# Nanobody substitutions against a Bacillota carbohydrate-binding protein

Target, a carbohydrate-binding protein from Bacillota (possibly one domain of it): MHHERVNVIPEIPRRGSEVSIKYKGILFENGADAIWMHYGFDGWSNVADLQMEKQHDGFYCKVKAEGRKDLNLCFKDSADHWDNNMGINWNIPIR

Starting nanobody, numbered sequentially: QVQLQESGGGLVQPGGSLRLSCSASGSVNSNFLFGWYRQALGKQRELVANILGSGSALYIDSVKGRFTISRDNAKNMVYLQMNSLKPEDTAVYFCNAQDLGGGGPGGGENYWGQGTQVTVSS

Here is the predicted structure of the unmutated complex.
Amino acid sequence: MHHERVNVIPEIPRRGSEVSIKYKGILFENGADAIWMHYGFDGWSNVADLQMEKQHDGFYCKVKAEGRKDLNLCFKDSADHWDNNMGINWNIPIR
Amino acid sequence: QVQLQESGGGLVQPGGSLRLSCSASGSVNSNFLFGWYRQALGKQRELVANILGSGSALYIDSVKGRFTISRDNAKNMVYLQMNSLKPEDTAVYFCNAQDLGGGGPGGGENYWGQGTQVTVSS
């Protein structure tokens, strides 16, 4: 999907399948010790938070693609700082 | 509601120095991440350095050791000291402010200045 700060595998997940998320954006670059993925489906329905696993090259998690249209993402750290991609977030299509 | 204004750009010989200033006005707080970005002719805008309210700073590899970002929270000023300038540093430099404490996907504001030209030429 992106050569940027968020990698999603597969890039266009099937509904009901597992999606792997890697985050290496501004919160990671500025040394956050813990990051949660704040996510929802189909325009931010059923919002939840999932704590990501820290690795040397970013933060990782997996979620099930439960939406009909898209998976919506942004990120927060333990200091209540948010990375919402300059307000546009990440919106991953689901097929 | 934050307004950013850059100053300090100009024409300088290779090896020279410049100090860019960014004045922030409006509702600035400690959760703001301030940054300097640059855009060379025909290229995409790229991060140069950023700094948290704590003073923690991040630099891209090409400017480490030559550039220093700093902030004066009392005056709402952000600075970029640029030493040992090279022709490849030629670009328009933009001040950026991100409110990291805005809360959630619809929160936070992202602000840009209008830019200041830095030209390094022999």

All structures and binding outcomes here are a model's predictions, not measurements.

## Q98L/G107F

In the binder's CDR3, Q98 grazes target I26 and M86, and the G107 backbone hydrogen-bonds to target N84. What does Q98L/G107F do?

Result: The mutant is a poorer predicted binder than the starting design, which remains the running best. The model finds no reliable binding pose. A phenylalanine ring may disturb the glycine-rich loop, though either substitution could be responsible.

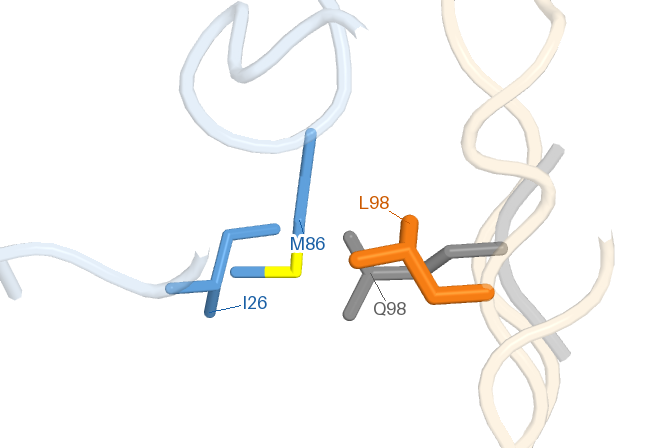
Q98L beside target I26 and M86, with the old side chain gray, the new one orange and target residues blue. In every panel, a dashed line is a polar contact in that particular model; only those that persist from model to model count as bonds in the text.

## L52I/L100F

Binder L52, in CDR2, rests against target N30. L100, in CDR3, contacts target H81 and pairs backbones with W82. How does L52I/L100F fare?

Result: Binding is less likely, by the model, and no dependable pose emerges. Both positions stay hydrophobic, so shape or size is the likelier problem.

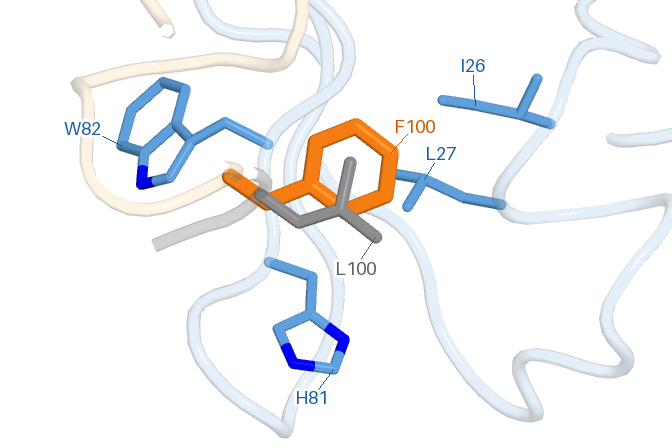
L100F overlaid on the earlier pose, near target I26, L27, H81 and W82.

## L100W/P105N

Binder L100 lies against target H81, while CDR3's P105 nestles among target H38, W44 and C74, its backbone hydrogen-bonded to N84 and N89. What follows from L100W/P105N?

Result: This is a poorer predicted binder, which the model cannot place with confidence. Tryptophan may be too large, and asparagine lacks proline's nonpolar ring and backbone rigidity.

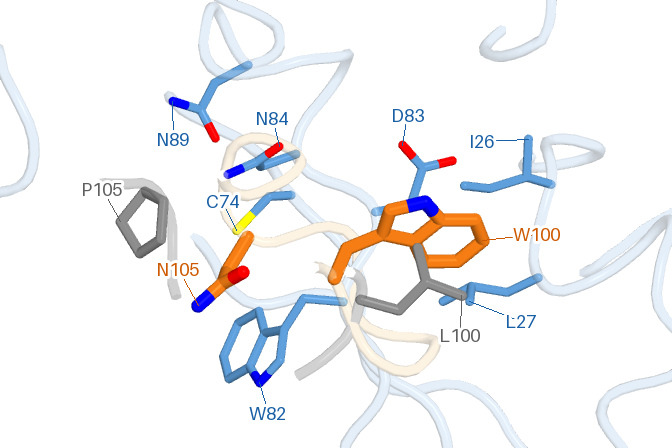
L100W/P105N overlaid on the earlier pose, near target I26, C74, W82 and N84.

## L33I/G104L

In the binder, CDR1's L33 leans on target I26, and the backbone of CDR3's G104 hydrogen-bonds to target N84. What happens with L33I/G104L?

Result: The model rates the mutant less likely to bind and leaves its pose uncertain. Position 104 may have little room for a side chain, although L33I could also contribute.

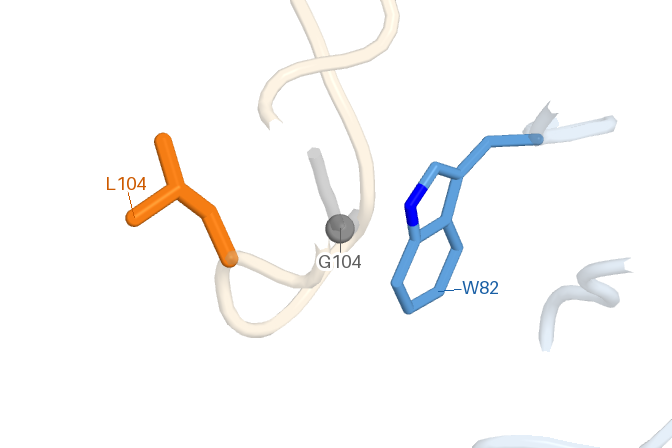
G104L beside target W82.

## G101N/G104D

Binder G101, also in CDR3, brushes target D80, and G104 bonds to target N84. How does the polar pair G101N/G104D compare?

Result: It makes a poorer predicted binder, with no settled pose. The loop may depend on backbone angles that glycine adopts more easily than other residues.

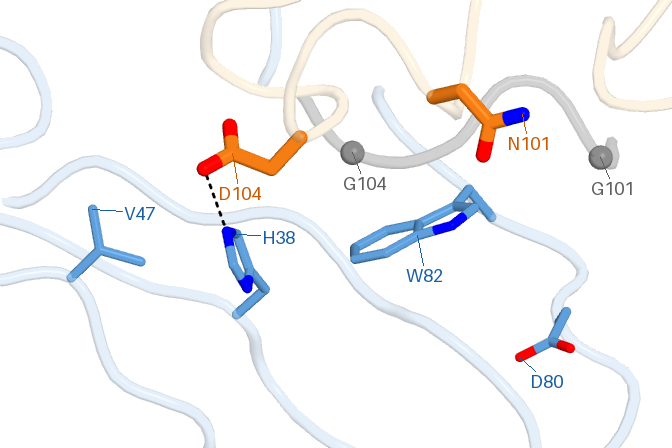
G101N/G104D near target H38, V47, D80 and W82.

## L58P/N110L

Binder L58, in CDR2, lies against target E29, and N110, in CDR3, against target M86. What is the effect of L58P/N110L?

Result: The mutant is a better predicted binder and becomes the running best. Both positions keep their partners. New hydrogen bonds join binder Q98 to target N84, and the binder's G102 backbone to that of target D80. Leucine suits a nonpolar methionine, and the binder may sit slightly differently, but neither substitution can be credited alone.

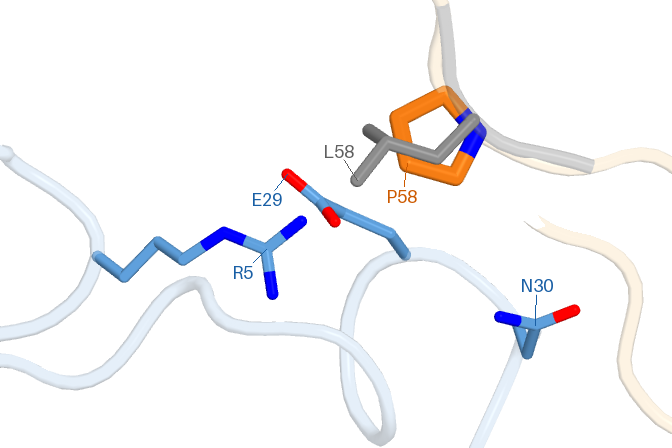
L58P near target R5, E29 and N30, with the old binder overlaid on the new pose.

## G104T/G106L

At the tip of the binder's CDR3, G104 hydrogen-bonds to target N84, which G106 only skims. What comes of G104T/G106L?

Result: By the model, this mutant is much less likely to bind than the running best, and it has no convincing pose. Side chains on both sides of P105 may distort the turn that presents it to the target.

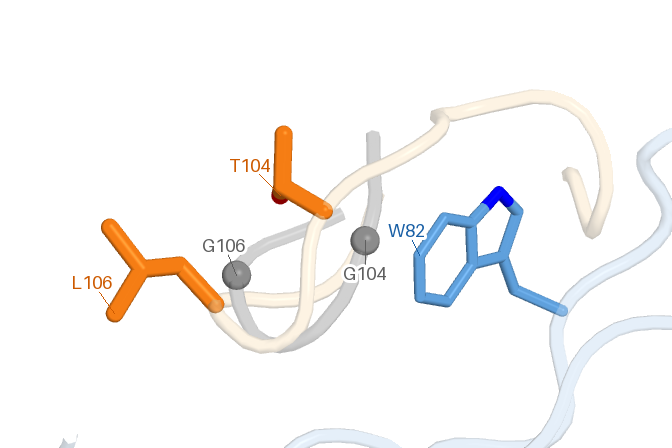
G104T/G106L near target W82.

## P58F/L100I

Binder P58 contacts target E29. L100 now touches target I26 as well as H81, and pairs backbones with W82. How does P58F/L100I perform?

Result: It is a better predicted binder, and both substitutions pass into the running best. F58 lies against E29, while I100 keeps H81 and W82 but leaves I26. Binder N50 gains a hydrogen bond to target N30; binder N31 stops packing against H81, and Q98 loses its bond to N84. Phenylalanine may cover more of the glutamate's nonpolar stem, or isoleucine's branching may favor an extended, paired backbone.

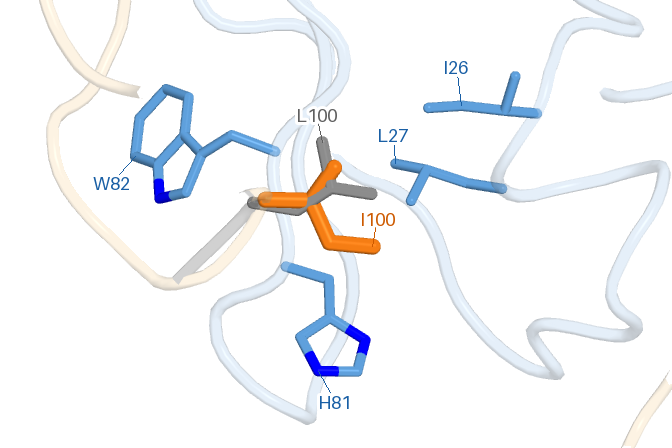
L100I near target I26, L27, H81 and W82.

## I100F/P105D

Binder I100 holds target H81 and W82, and P105 sits among target H38, W44 and C74. What does I100F/P105D change?

Result: The mutant is a much poorer predicted binder, without a trustworthy pose. Aspartate would bring charge into a largely nonpolar pocket, and phenylalanine at 100 again accompanies a loss.

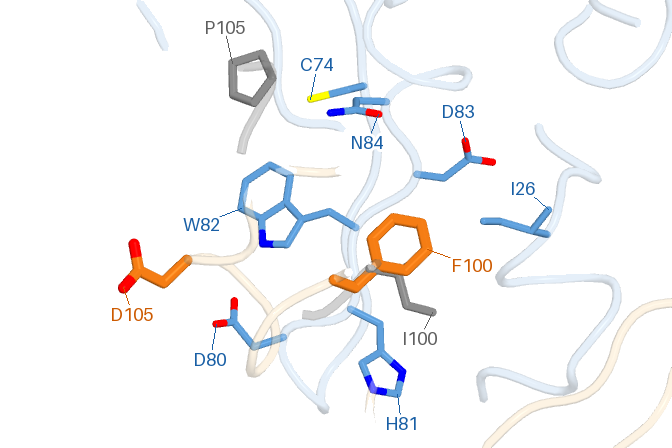
I100F/P105D overlaid on the earlier pose, near target I26, C74, H81, W82 and N84.

## G101F/P105I

Binder G101 lightly touches target D80 and H81, and P105 occupies the target pocket by W44. How does the hydrophobic pair G101F/P105I do?

Result: Binding becomes far less likely in the model, which settles on no pose. Hydrophobicity alone may not replace proline's shape, though F101 could be the obstacle instead.

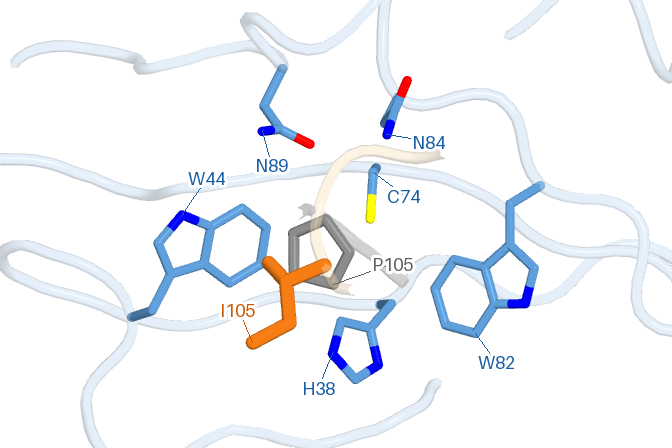
P105I overlaid on the earlier pose, near target H38, W44, C74 and W82.

## G101P/P105A

With binder G101 bordering target D80 and H81, and P105 against target H38, W44 and C74, what does G101P/P105A do?

Result: A much poorer predicted binder emerges, its placement uncertain. Alanine would fill less of the pocket, and proline may constrain the backbone between the hydrogen-bonding residues I100 and G102.

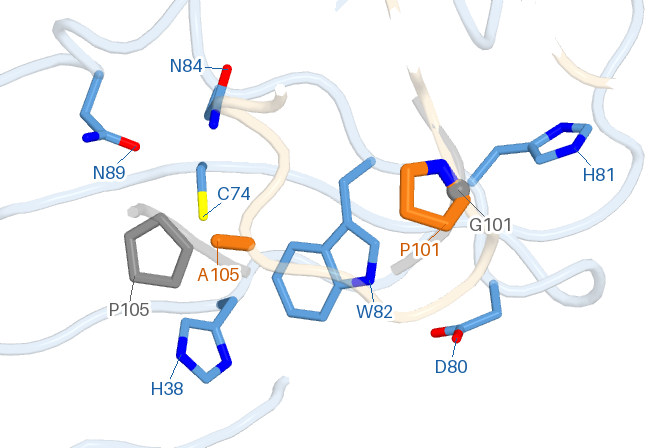
G101P/P105A overlaid on the earlier pose, near target H38, C74, D80, H81 and W82.

## G55S/D99N

Neither binder G55, in CDR2, nor D99, in CDR3, touches the target consistently. What is the outcome of G55S/D99N?

Result: The mutant is more likely to bind, by the model, and takes over as the running best. The new residues make no lasting contact either, but binder N50 gains a hydrogen bond to target E29, and binder S56 to target N30. The effect seems indirect: serine may steady CDR2, or losing a negative charge may help near the acidic target D80.

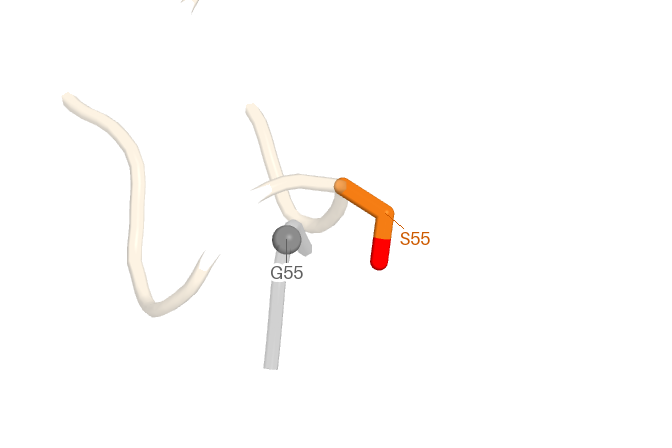
G55S, with no target residue close enough to be drawn.

## S54G/L110N

Binder S54, in CDR2, has no regular target partner, and L110 rests on target M86. How does S54G/L110N compare?

Result: It is about as good a predicted binder, and the running best stands. G54 stays clear of the target and N110 still contacts M86, so leucine appears dispensable here.

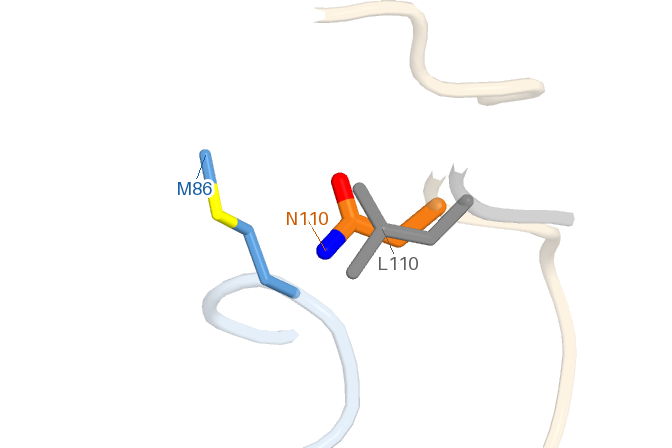
L110N beside target M86.

## A57P/L110N

Binder A57, in CDR2, likewise lacks a steady contact. What happens when it changes along with L110, the neighbor of target M86, in A57P/L110N?

Result: The model finds binding about equally likely, so neither substitution is kept. P57 makes no lasting contact, and N110 retains M86. Binder S56 loses its hydrogen bonds to target N30, while framework Y37 gains one to target R5, perhaps an even trade.

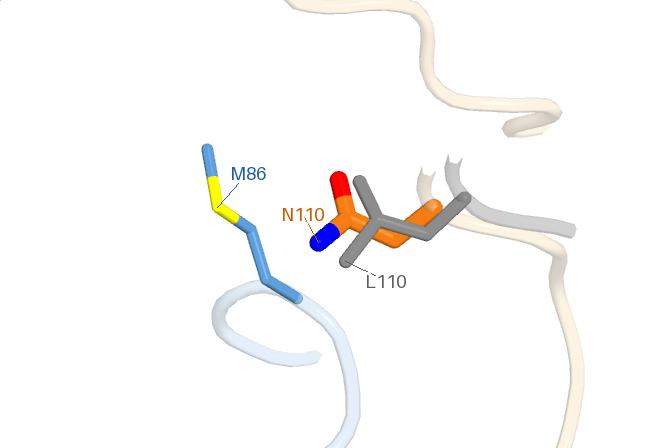
L110N next to target M86.

## N96L/I100Q

At the base of the binder's CDR3, N96 just reaches target M86, while I100 engages target H81 and W82. What does N96L/I100Q bring?

Result: This mutant is a much poorer predicted binder. Yet L96 presses against M86, Q100 keeps both partners, and binder N31 again packs against H81. The contacts do not explain the drop; polar glutamine may be poorly suited so near target I26.

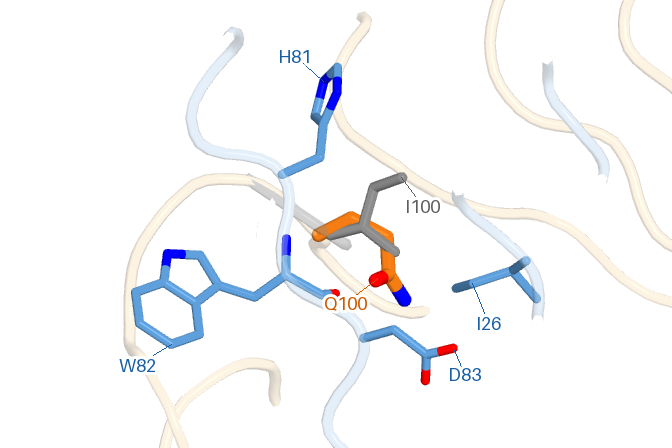
I100Q near target I26, H81, W82 and D83.

## L52D/P105M

Binder L52 covers target N30, and P105 lodges among target H38, W44 and C74. How does L52D/P105M fare?

Result: It is far less likely to bind, by the model, and lacks a reliable pose. Aspartate could be repelled by target E29, while flexible methionine would not brace the loop as proline does.

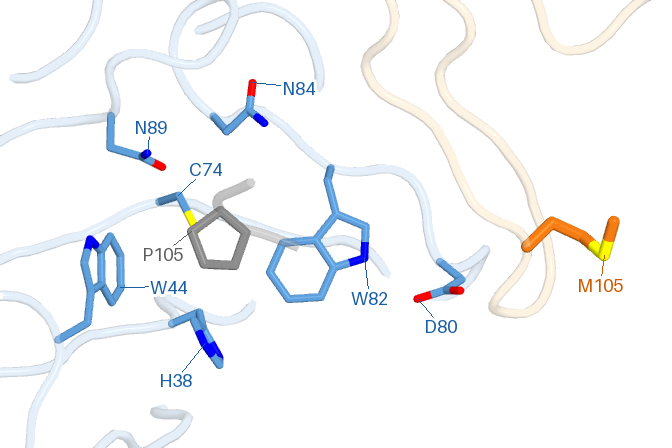
P105M overlaid on the earlier pose, near target H38, W44, C74 and W82.

## L52G/F58W

In the binder's CDR2, L52 and F58 lie against target N30 and E29, respectively. What follows from L52G/F58W?

Result: The pair gives a much poorer predicted binder that the model cannot position confidently. Glycine removes the side chain covering N30, and tryptophan may be oversized beside E29.

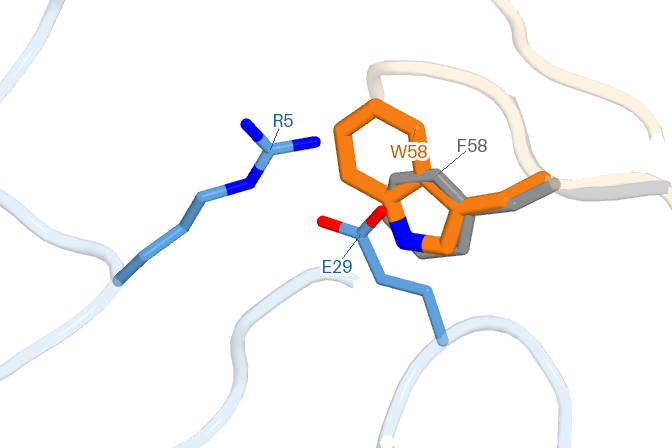
F58W overlaid on the earlier pose, near target R5 and E29.

## G102L/G104W

The backbones of binder G102 and G104 hydrogen-bond to target D80 and N84, respectively. What is the effect of G102L/G104W?

Result: The model considers binding much less likely. Both hydrogen bonds disappear: L102 only grazes target W82, and W104 lies against target W44, C74 and W82. The added packing apparently cannot make up for disturbing the loop's backbone.

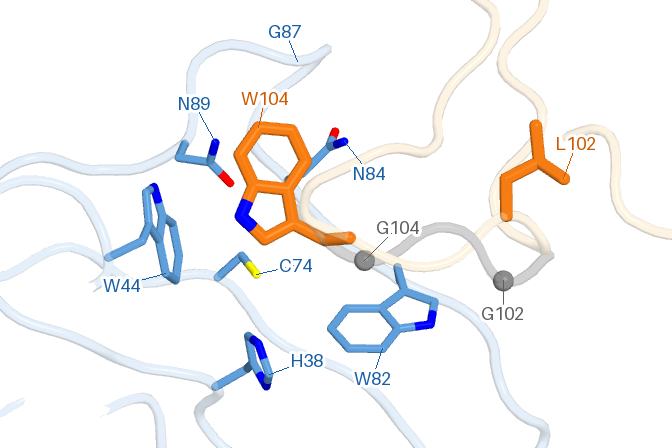
G102L/G104W near target H38, W44, C74, W82 and N84.

## The overall best design

The best design carries G55S/L58F/D99N/L100I/N110L. It is a far better predicted binder than the start, although its modelled interface is only moderately confident.

Its sequence: QVQLQESGGGLVQPGGSLRLSCSASGSVNSNFLFGWYRQALGKQRELVANILGSSSAFYIDSVKGRFTISRDNAKNMVYLQMNSLKPEDTAVYFCNAQNIGGGGPGGGELYWGQGTQVTVSS

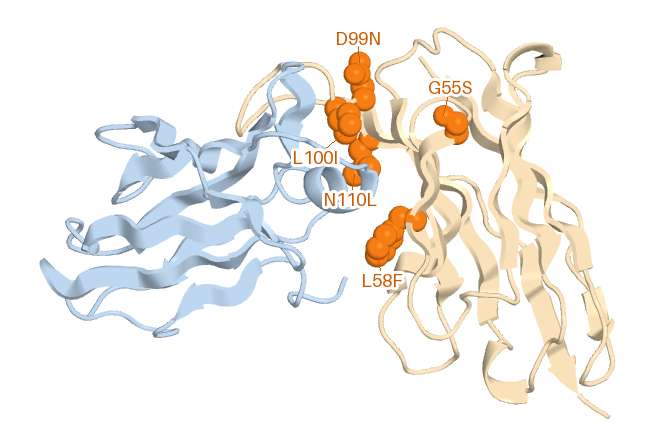
The final complex, with the target pale blue, the binder pale orange and side chains that differ from the start as orange spheres.

## What this target wants from a binder

Since substitutions come in pairs, preferences at single positions are inferences. The predictions favor a glycine-rich CDR3 that sets P105 among target H38, W44 and C74, with backbone hydrogen bonds from binder G102 to target D80, from G104, P105 and G107 to N84, and from P105 to N89. Binder position 100 appears to need a medium aliphatic side chain, isoleucine or leucine, against target H81, with its backbone paired to W82. Binder N31 also hydrogen-bonds to H81.

At the target's helical patch, the predictions favor keeping binder L33 against I26 and L52 against N30, with F58 over E29 and the small polar N50 and S56 supplying hydrogen bonds. Target M86 is covered by binder Y37, Q98, W112 and position 110, where leucine and asparagine both serve.

The changes to avoid are replacing P105, L52 or the CDR3 glycines tested, and putting an aromatic residue or glutamine at 100. Every mutant with such a change is a poorer predicted binder.